# A minibinder against the exposed strand of TagO

The binder covered a β-strand of TagO, a type VI secretion system-associated protein from Enterobacteriaceae, together with the nonpolar surfaces on either side. Its first strand paired with that target strand, the preceding loop reached toward a target helix, and its own helix lay across the target's sheet.

Target sequence: MLFTSFSGSLVSRIPGAVQTDFVALNLSPDSYNKAGTDRATSLVLRCSDNKTDAYLSFNDYMGSDNPRITVRLDGGKPVKSAWGGGEGGDSAFAPQPIQFIKTLAKHKKAIFGFEPYGSTMQVVEFDLSEIDKVVEKISQSCNWK

Starting binder: QRPRFFAIEYDLAMLRPGRLDIAVEDGEVVVRRGEYAARFDVSAATPREVRVFIAFFRKLFTR

Here is the predicted structure of the unmutated complex.
């Protein structure tokens, strides 16, 4: 099984007013140890309240500036760019999330490079197997193709 | 061995303030907040994946 789905059943107090958002998590097998803590990185594709986001969650502080993220897709060239910093400084948001998700969907592997605050460059990779099923769900939830 | 996508559908009512209780029961993660309860089948997930899912879930539903 290459795709694991967590589906929740929620009891709503308001009949007919239930909205269902969608989020997909991908976990890199790569991590790094900092101050005795395992720093796992997640790739998150989210639709919430009709807003699409694609972001990295680092479980580590990236600093106060917008994080510089290097992306390599399959055997392609690395591309470094500024991403948006999230609340708390432990995440990085892709500047064009819908376009980025569509780009990811054309590839099998994504490699991300980043520099946590006070640390050297770290590199993590994600297996994008079955991302087509994620795109089907998220595009329907957030009304895009 | 490589991580795969873990997809979550959730109700915005779970974002309301209140006490959040999370438990792991026989291959399920059970999340309770007031009158709301949700169950997630994690029987196919590794222990590491369950821990990351719980941590992400707490961040998502804690204000």
């Amino acid at each position: 099984m290459l795709f694991t789905s967590f589906s929740g059943s929620l009891v709503s107090r308001i009949p007919g007013a239930v909205q269902t958002d969608f989020v997909a998590l991908n976990l890199s097998p790569d991590s790094y140890n900092k101050a005795g803590t395992d720093r796992a990185t997640s790739l998150v594709l989210r639709c919430s309240d009709n807003k699409t986001d694609a972001y990295l969650s680092f479980n580590d502080y990236m600093g106060s500036d917008n994080p510089r993220i290097t992306v390599r897709l399959d055997g392609g060239k690395p591309v470094k760019s500024a991403w948006g910093g999230g609340e708390g400084g432990d995440s990085a948001f892709a500047p064009q999330p819908i376009q980025f998700i569509k780009t990811l969907a054309k590839h099998k592997k994504a490699i991300f490079g980043f520099e946590p605050y006070g640390s050297t460059m770290q590199v993590v990779e994600f297996d994008l197997s079955e991302i087509d099923k994620v795109v089907e769900k998220i595009s329907q939830s957030c009304n895009w193709k | 061995q490589r991580p795969r996508f873990f997809a979550i559908e959730y109700d915005l009512a779970m974002l309301r303030p209140g006490r959040l209780d999370i438990a792991v029961e026989d291959g399920e993660v059970v999340v309770r907040r007031g009158e709301y309860a949700a169950r997630f089948d994690v029987s196919a997930a590794t222990p590491r994946e369950v821990r990351v899912f719980i941590a992400f879930f707490r961040k998502l539903f804690t204000r």

All structures and all gains or losses in binding were computed, and none was checked by experiment. Each mutant was made from the incumbent, the best design up to that point, and compared with it. Residues belong to the binder unless assigned to the target.

## The first strand and the helix

The first mutant carried D11→S, in the loop after the first strand, where the aspartate had only grazed target L10, S12, V18 and Q19. Predicted affinity was essentially unchanged, and the starting design stayed. Serine made similarly faint contact with target L10, V11 and T20, suggesting that neither side chain contributed much directly.

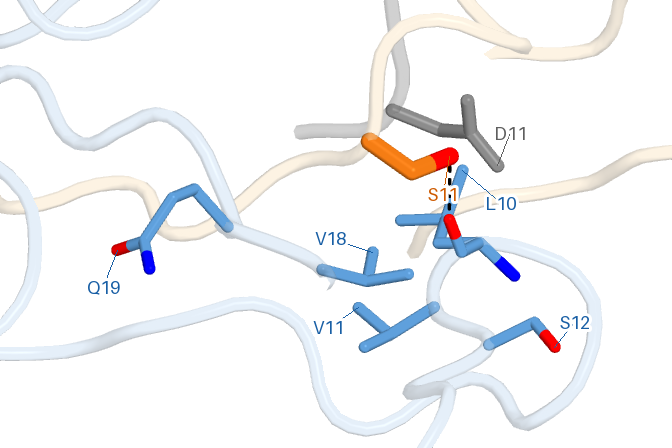
D11→S is shown with the old side chain in gray, the new one in orange, and target L10, V11, S12, V18 and Q19 in blue. Dashes in these pictures mark polar contacts in a single prediction; a bond that most other predictions lack is treated as absent in the text.

F53→L replaced a helix residue that had rested against target F6. The calculation favored this mutant, and it became the incumbent. Leucine had no persistent target contact, but the binder shifted and R4 gained a backbone hydrogen bond with target N26. Removing the ring may have allowed better seating.

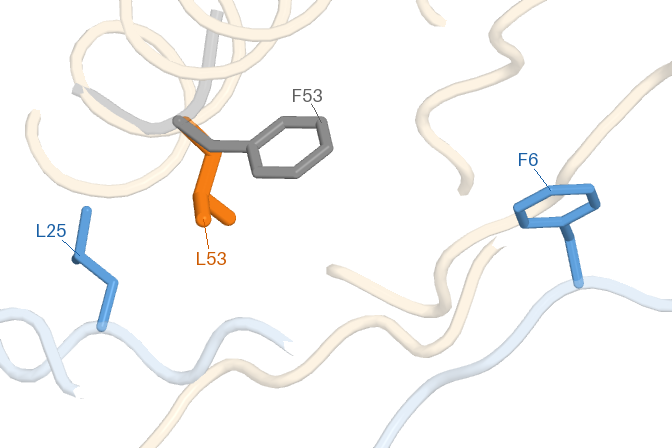
F53→L is shown beside target F6 and L25.

I8→M altered a first-strand residue whose backbone was hydrogen-bonded to that of target V23. It performed about equally in silico and was not retained. Methionine kept the bond and added contact with target V23, while A7 lost target F3, so the effects may have cancelled.

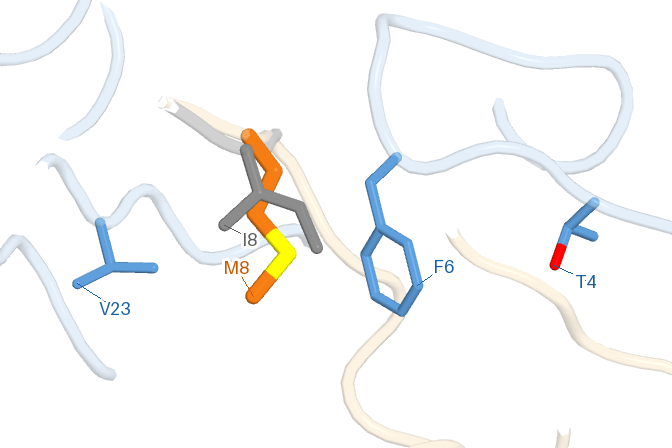
I8→M appears with target T4, F6 and V23.

## The N-terminal loop

F5→Y/Y10→S changed two aromatics. F5, in the N-terminal loop, had lain against target N26, L128, I131 and V134, while Y10, in the strand, had bonded to target D21 and touched target V23. Predicted affinity decreased, and the pair was dropped. Y5 exchanged target L128 for E130, and S10 kept only the backbone bond. Either a hydroxyl near nonpolar residues or the missing ring at position 10 could have been responsible.

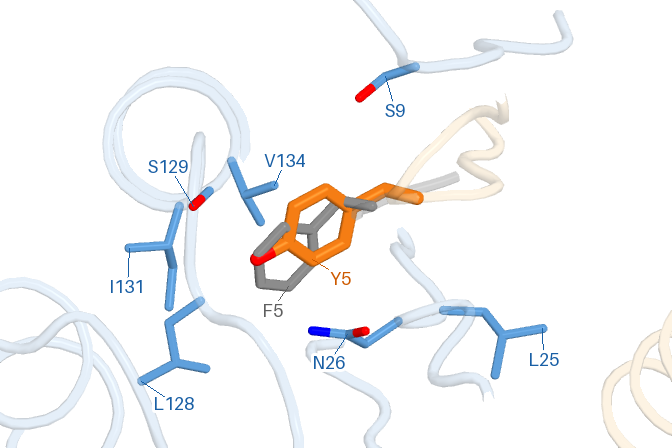
F5→Y is shown among target N26, L128, I131, V134 and their neighbors.

R4→I removed an arginine that had touched target D127 and made the backbone bond with target N26. The mutant underperformed in silico. I4 met target F6 and paired with target L25, while binder F6 moved its backbone bond from target L25 to V23. The strand had apparently slipped into a less suitable register, and R4 was kept.

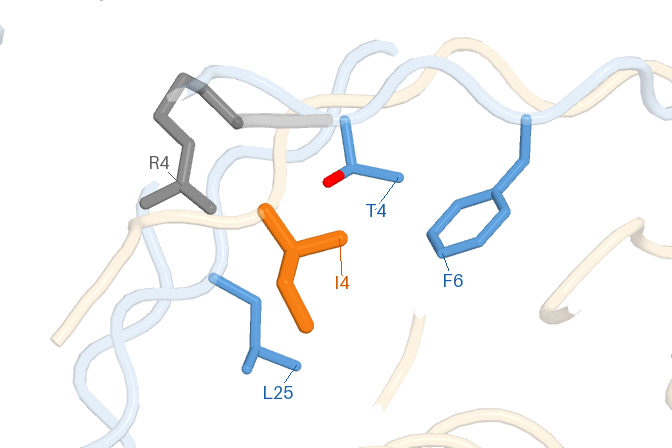
R4→I is shown near target T4, F6 and L25, with the old binder laid onto the new pose.

F5→V shortened the side chain that had reached target N26, L128, I131 and V134. It was predicted to impair binding and was discarded. In a shifted pose, valine kept target N26 but otherwise lay along target M1 to T4, probably because it was too small to fill the nonpolar patch.

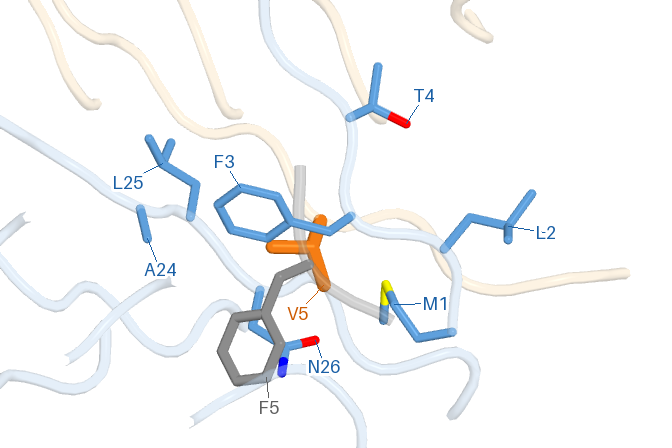
F5→V appears with target M1 to T4 and A24 to N26.

## The helix, the paired strand and its loops

F57→L changed a helix position with no lasting target contact. Predicted affinity increased, and the substitution was carried forward. Leucine made no lasting contact either, although the pose moved. The contacts did not explain the gain.

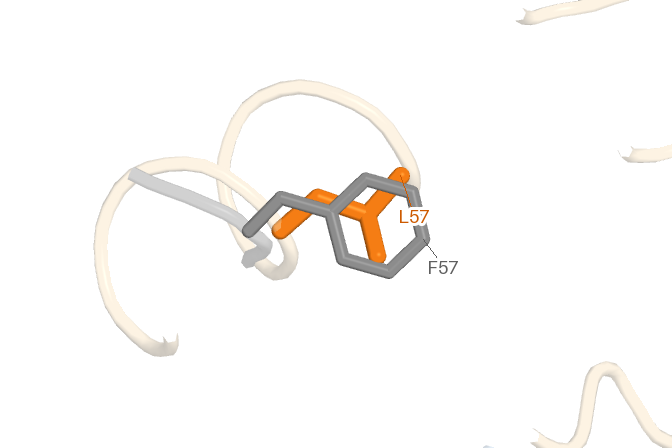
F57→L is shown with no target residue near enough to draw.

D11→A returned to the loop aspartate, which by then leaned on target V18. The calculation disfavored it, so D11 remained. Alanine only brushed target I14, V18, Q19 and T20. Since serine had been tolerated in an earlier background, this loop may have preferred a polar residue.

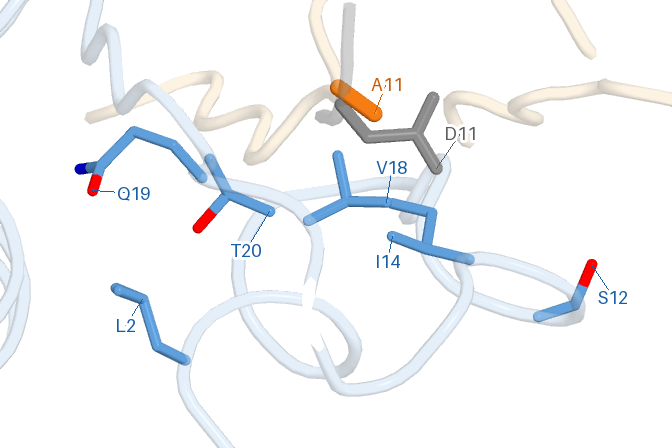
D11→A is shown with nearby target residues, including I14, V18, Q19 and T20.

I8→A trimmed a strand residue that had touched target L10 and paired with target V23. This mutant outperformed the incumbent in silico by a wide margin and replaced it. The backbone bond survived as the binder resettled, bringing Y10 against target F22, L12 against target D49 and F40 against target V23, although E9 lost its salt bridge to target K137. Alanine probably allowed a fit that both isoleucine and methionine had obstructed.

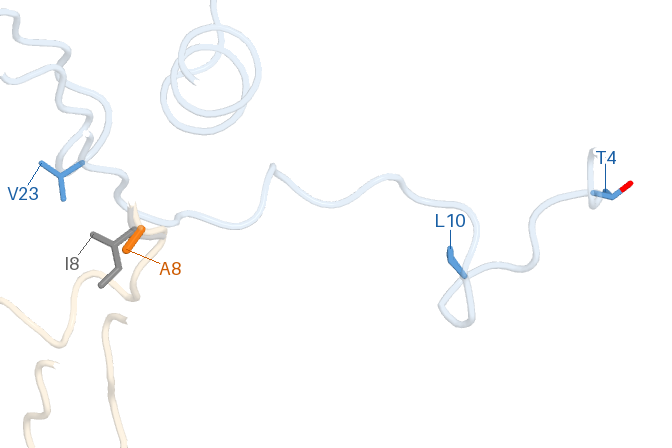
I8→A appears beside target T4, L10 and V23.

A8→I/L12→F enlarged both the alanine paired with target V23 and the loop leucine touching target D49. Predicted affinity fell sharply, and neither was kept. F12 found no stable partner, Y10 lost target F22 and F40 lost target V23. This was consistent with renewed crowding at position 8, though the two effects were not separated.

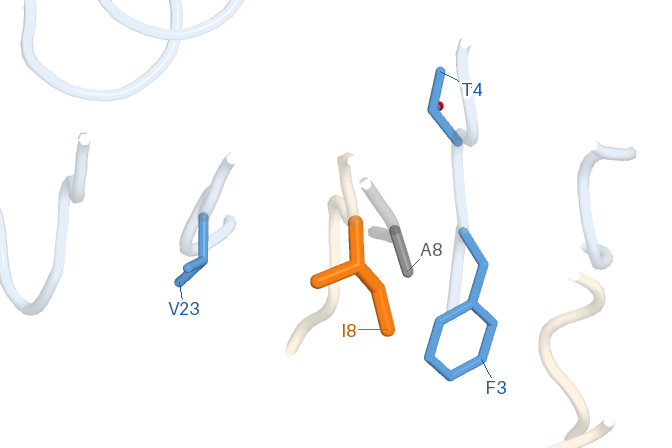
A8→I is shown with target F3, T4 and V23.

F5→N/Y10→N put small amides in place of two rings, the first contacting target N26, L128, I131 and V134, the second target D21, F22 and V23. The pair was strongly disfavored by the calculation and set aside. The mutant could not be placed reliably, so its contacts were unknown. Losing nonpolar anchors at both ends of the strand was a plausible cause.

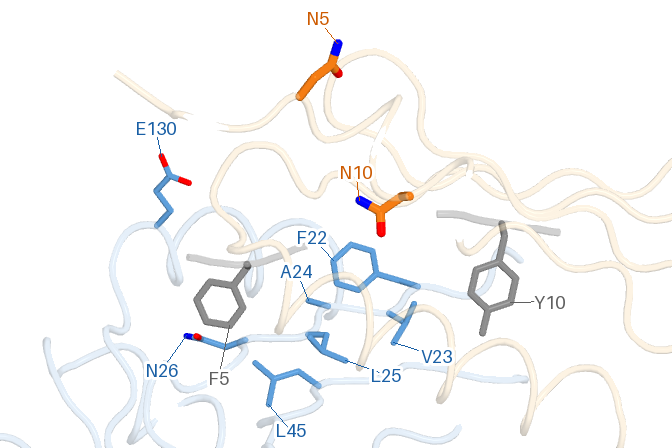
F5→N/Y10→N is laid onto the earlier design's pose, near target F22 to N26, L45 and E130.

## The sheet face and the patch across the strand

L15→A/F56→K combined a loop position that had skimmed target D21 and S48 with a helix position that had covered target V23, L25 and V44. The pair was predicted to improve binding, and both entered the incumbent. A15 remained peripheral, whereas K56 hydrogen-bonded to the backbones of target A40, S57 and F58 and to the side chain of target S57. Lysine's long reach and ammonium group suited those oxygen acceptors and may have explained the gain, but neither substitution was tested alone.

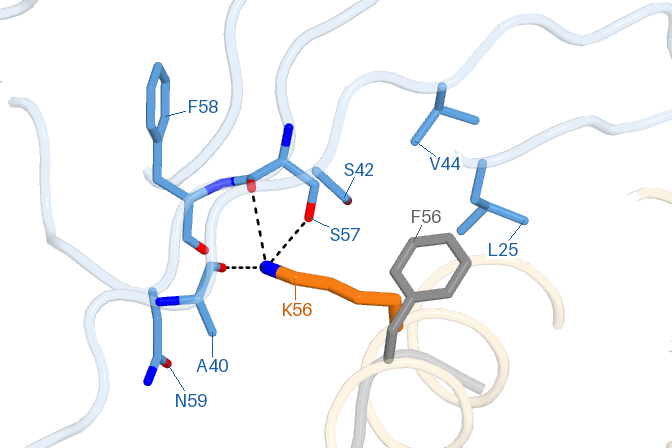
F56→K is shown among target L25, A40, S42, V44, S57, F58 and N59.

F5→Q made a polar residue of the ring then surrounded by target F3, A24, N26, L128, I131 and V134. A large decrease in predicted affinity followed, and F5 stayed. Glutamine scarcely reached the target, and neighboring R4 lost its links to target N26 and D127. The ring had likely been holding this part of the loop in place.

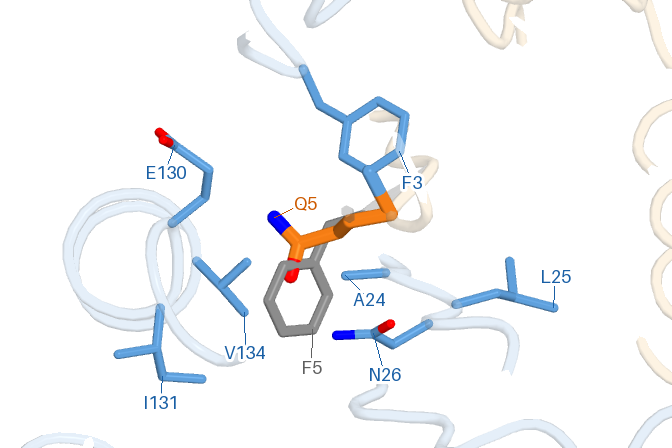
F5→Q appears with target F3, A24, L25, N26, E130, I131 and V134.

L57→W enlarged a helix residue that had come to rest on target L25. It underperformed in silico and was rejected. Tryptophan kept that contact, but R4 lost its salt bridge to target D127, binder F6 lost target L27, and R48 lost its bond to target S28. Like the original phenylalanine, a bulky ring here may have disturbed the binder's seating.

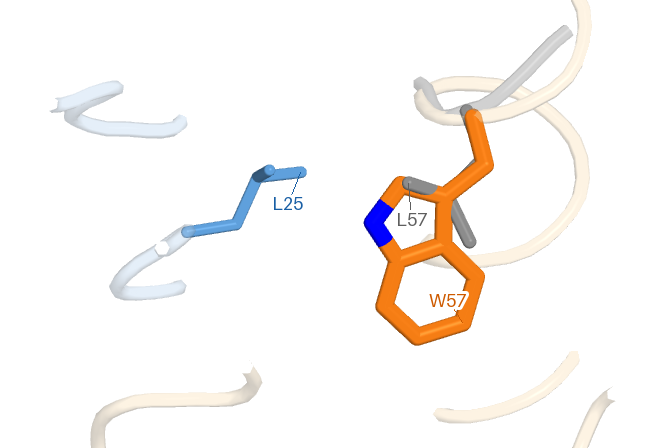
L57→W is shown against target L25.

A7→V added bulk to a strand residue facing target F6, F22 and A24. The calculation showed no clear preference, leaving A7 in place. Valine retained target F22 and A24 but lost target F6, suggesting room for a slightly larger group without any benefit.

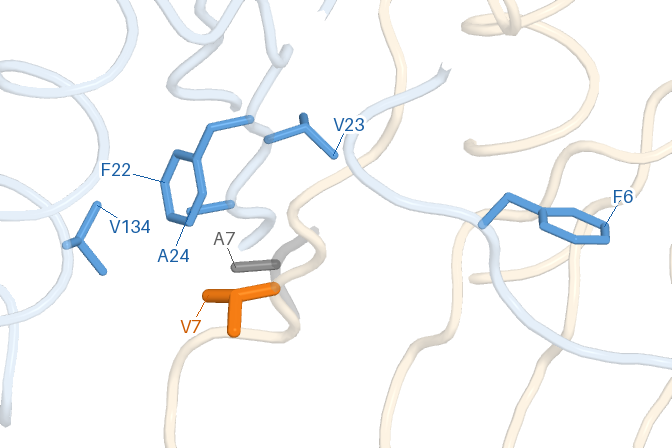
A7→V appears beside target F6, F22, V23, A24 and V134.

Q1→I/K59→Y changed the terminal glutamine, which had no regular target partner, and a helix lysine that had bonded to the backbone of target F58 and formed a salt bridge with target D90. The mutant was predicted to impair binding and was not adopted. I1 stayed free of the target, while Y59 touched and hydrogen-bonded to target D90, and K56 lost its bond to target F58. Loss of the charge pair was a likely cause, although an effect of I1 was not excluded.

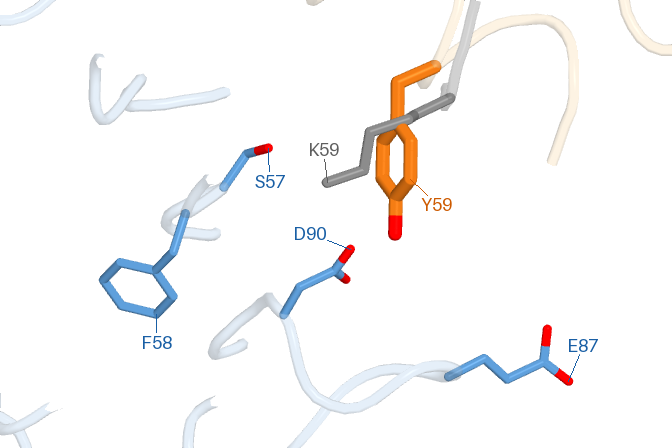
K59→Y is shown with target S57, F58, E87 and D90.

## The whole interface

The best design carried I8→A/L15→A/F53→L/F56→K/F57→L and far outperformed the starting binder in silico.

Final binder: QRPRFFAAEYDLAMARPGRLDIAVEDGEVVVRRGEYAARFDVSAATPREVRVLIAKLRKLFTR

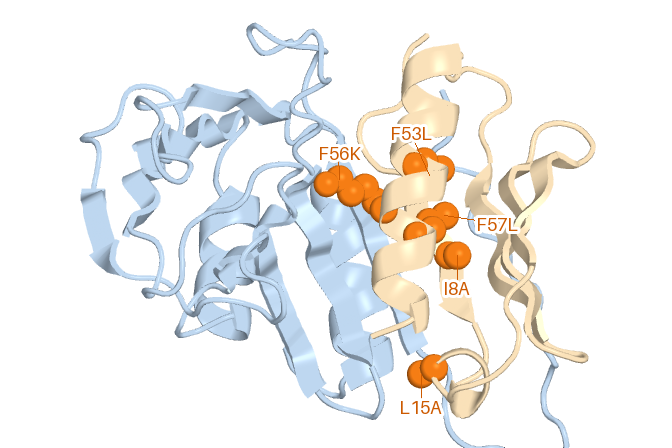
The final complex is shown with the target in pale blue, the binder in pale orange, and side chains differing from the start as orange spheres.

The predictions favored a strand paired through binder F6, A8 and Y10 to target L25, V23 and D21. They called for phenylalanine at position 5, against target L128, I131 and V134, and a small side chain at position 8. Arginine was preferred to isoleucine at position 4, beside target D127. The ring of Y10 covered target F22 and V23, though its contribution was never isolated.

On the helix, the calculation preferred leucine to the aromatics tried at positions 53 and 57, over target L25. The favored designs also had lysines at 56 and 59, serving the target's backbone oxygens and D90, although that evidence came from double mutants. The predictions argued against a small or polar residue at position 5, bulk at 8, alanine at 11 and large rings along this face of the helix.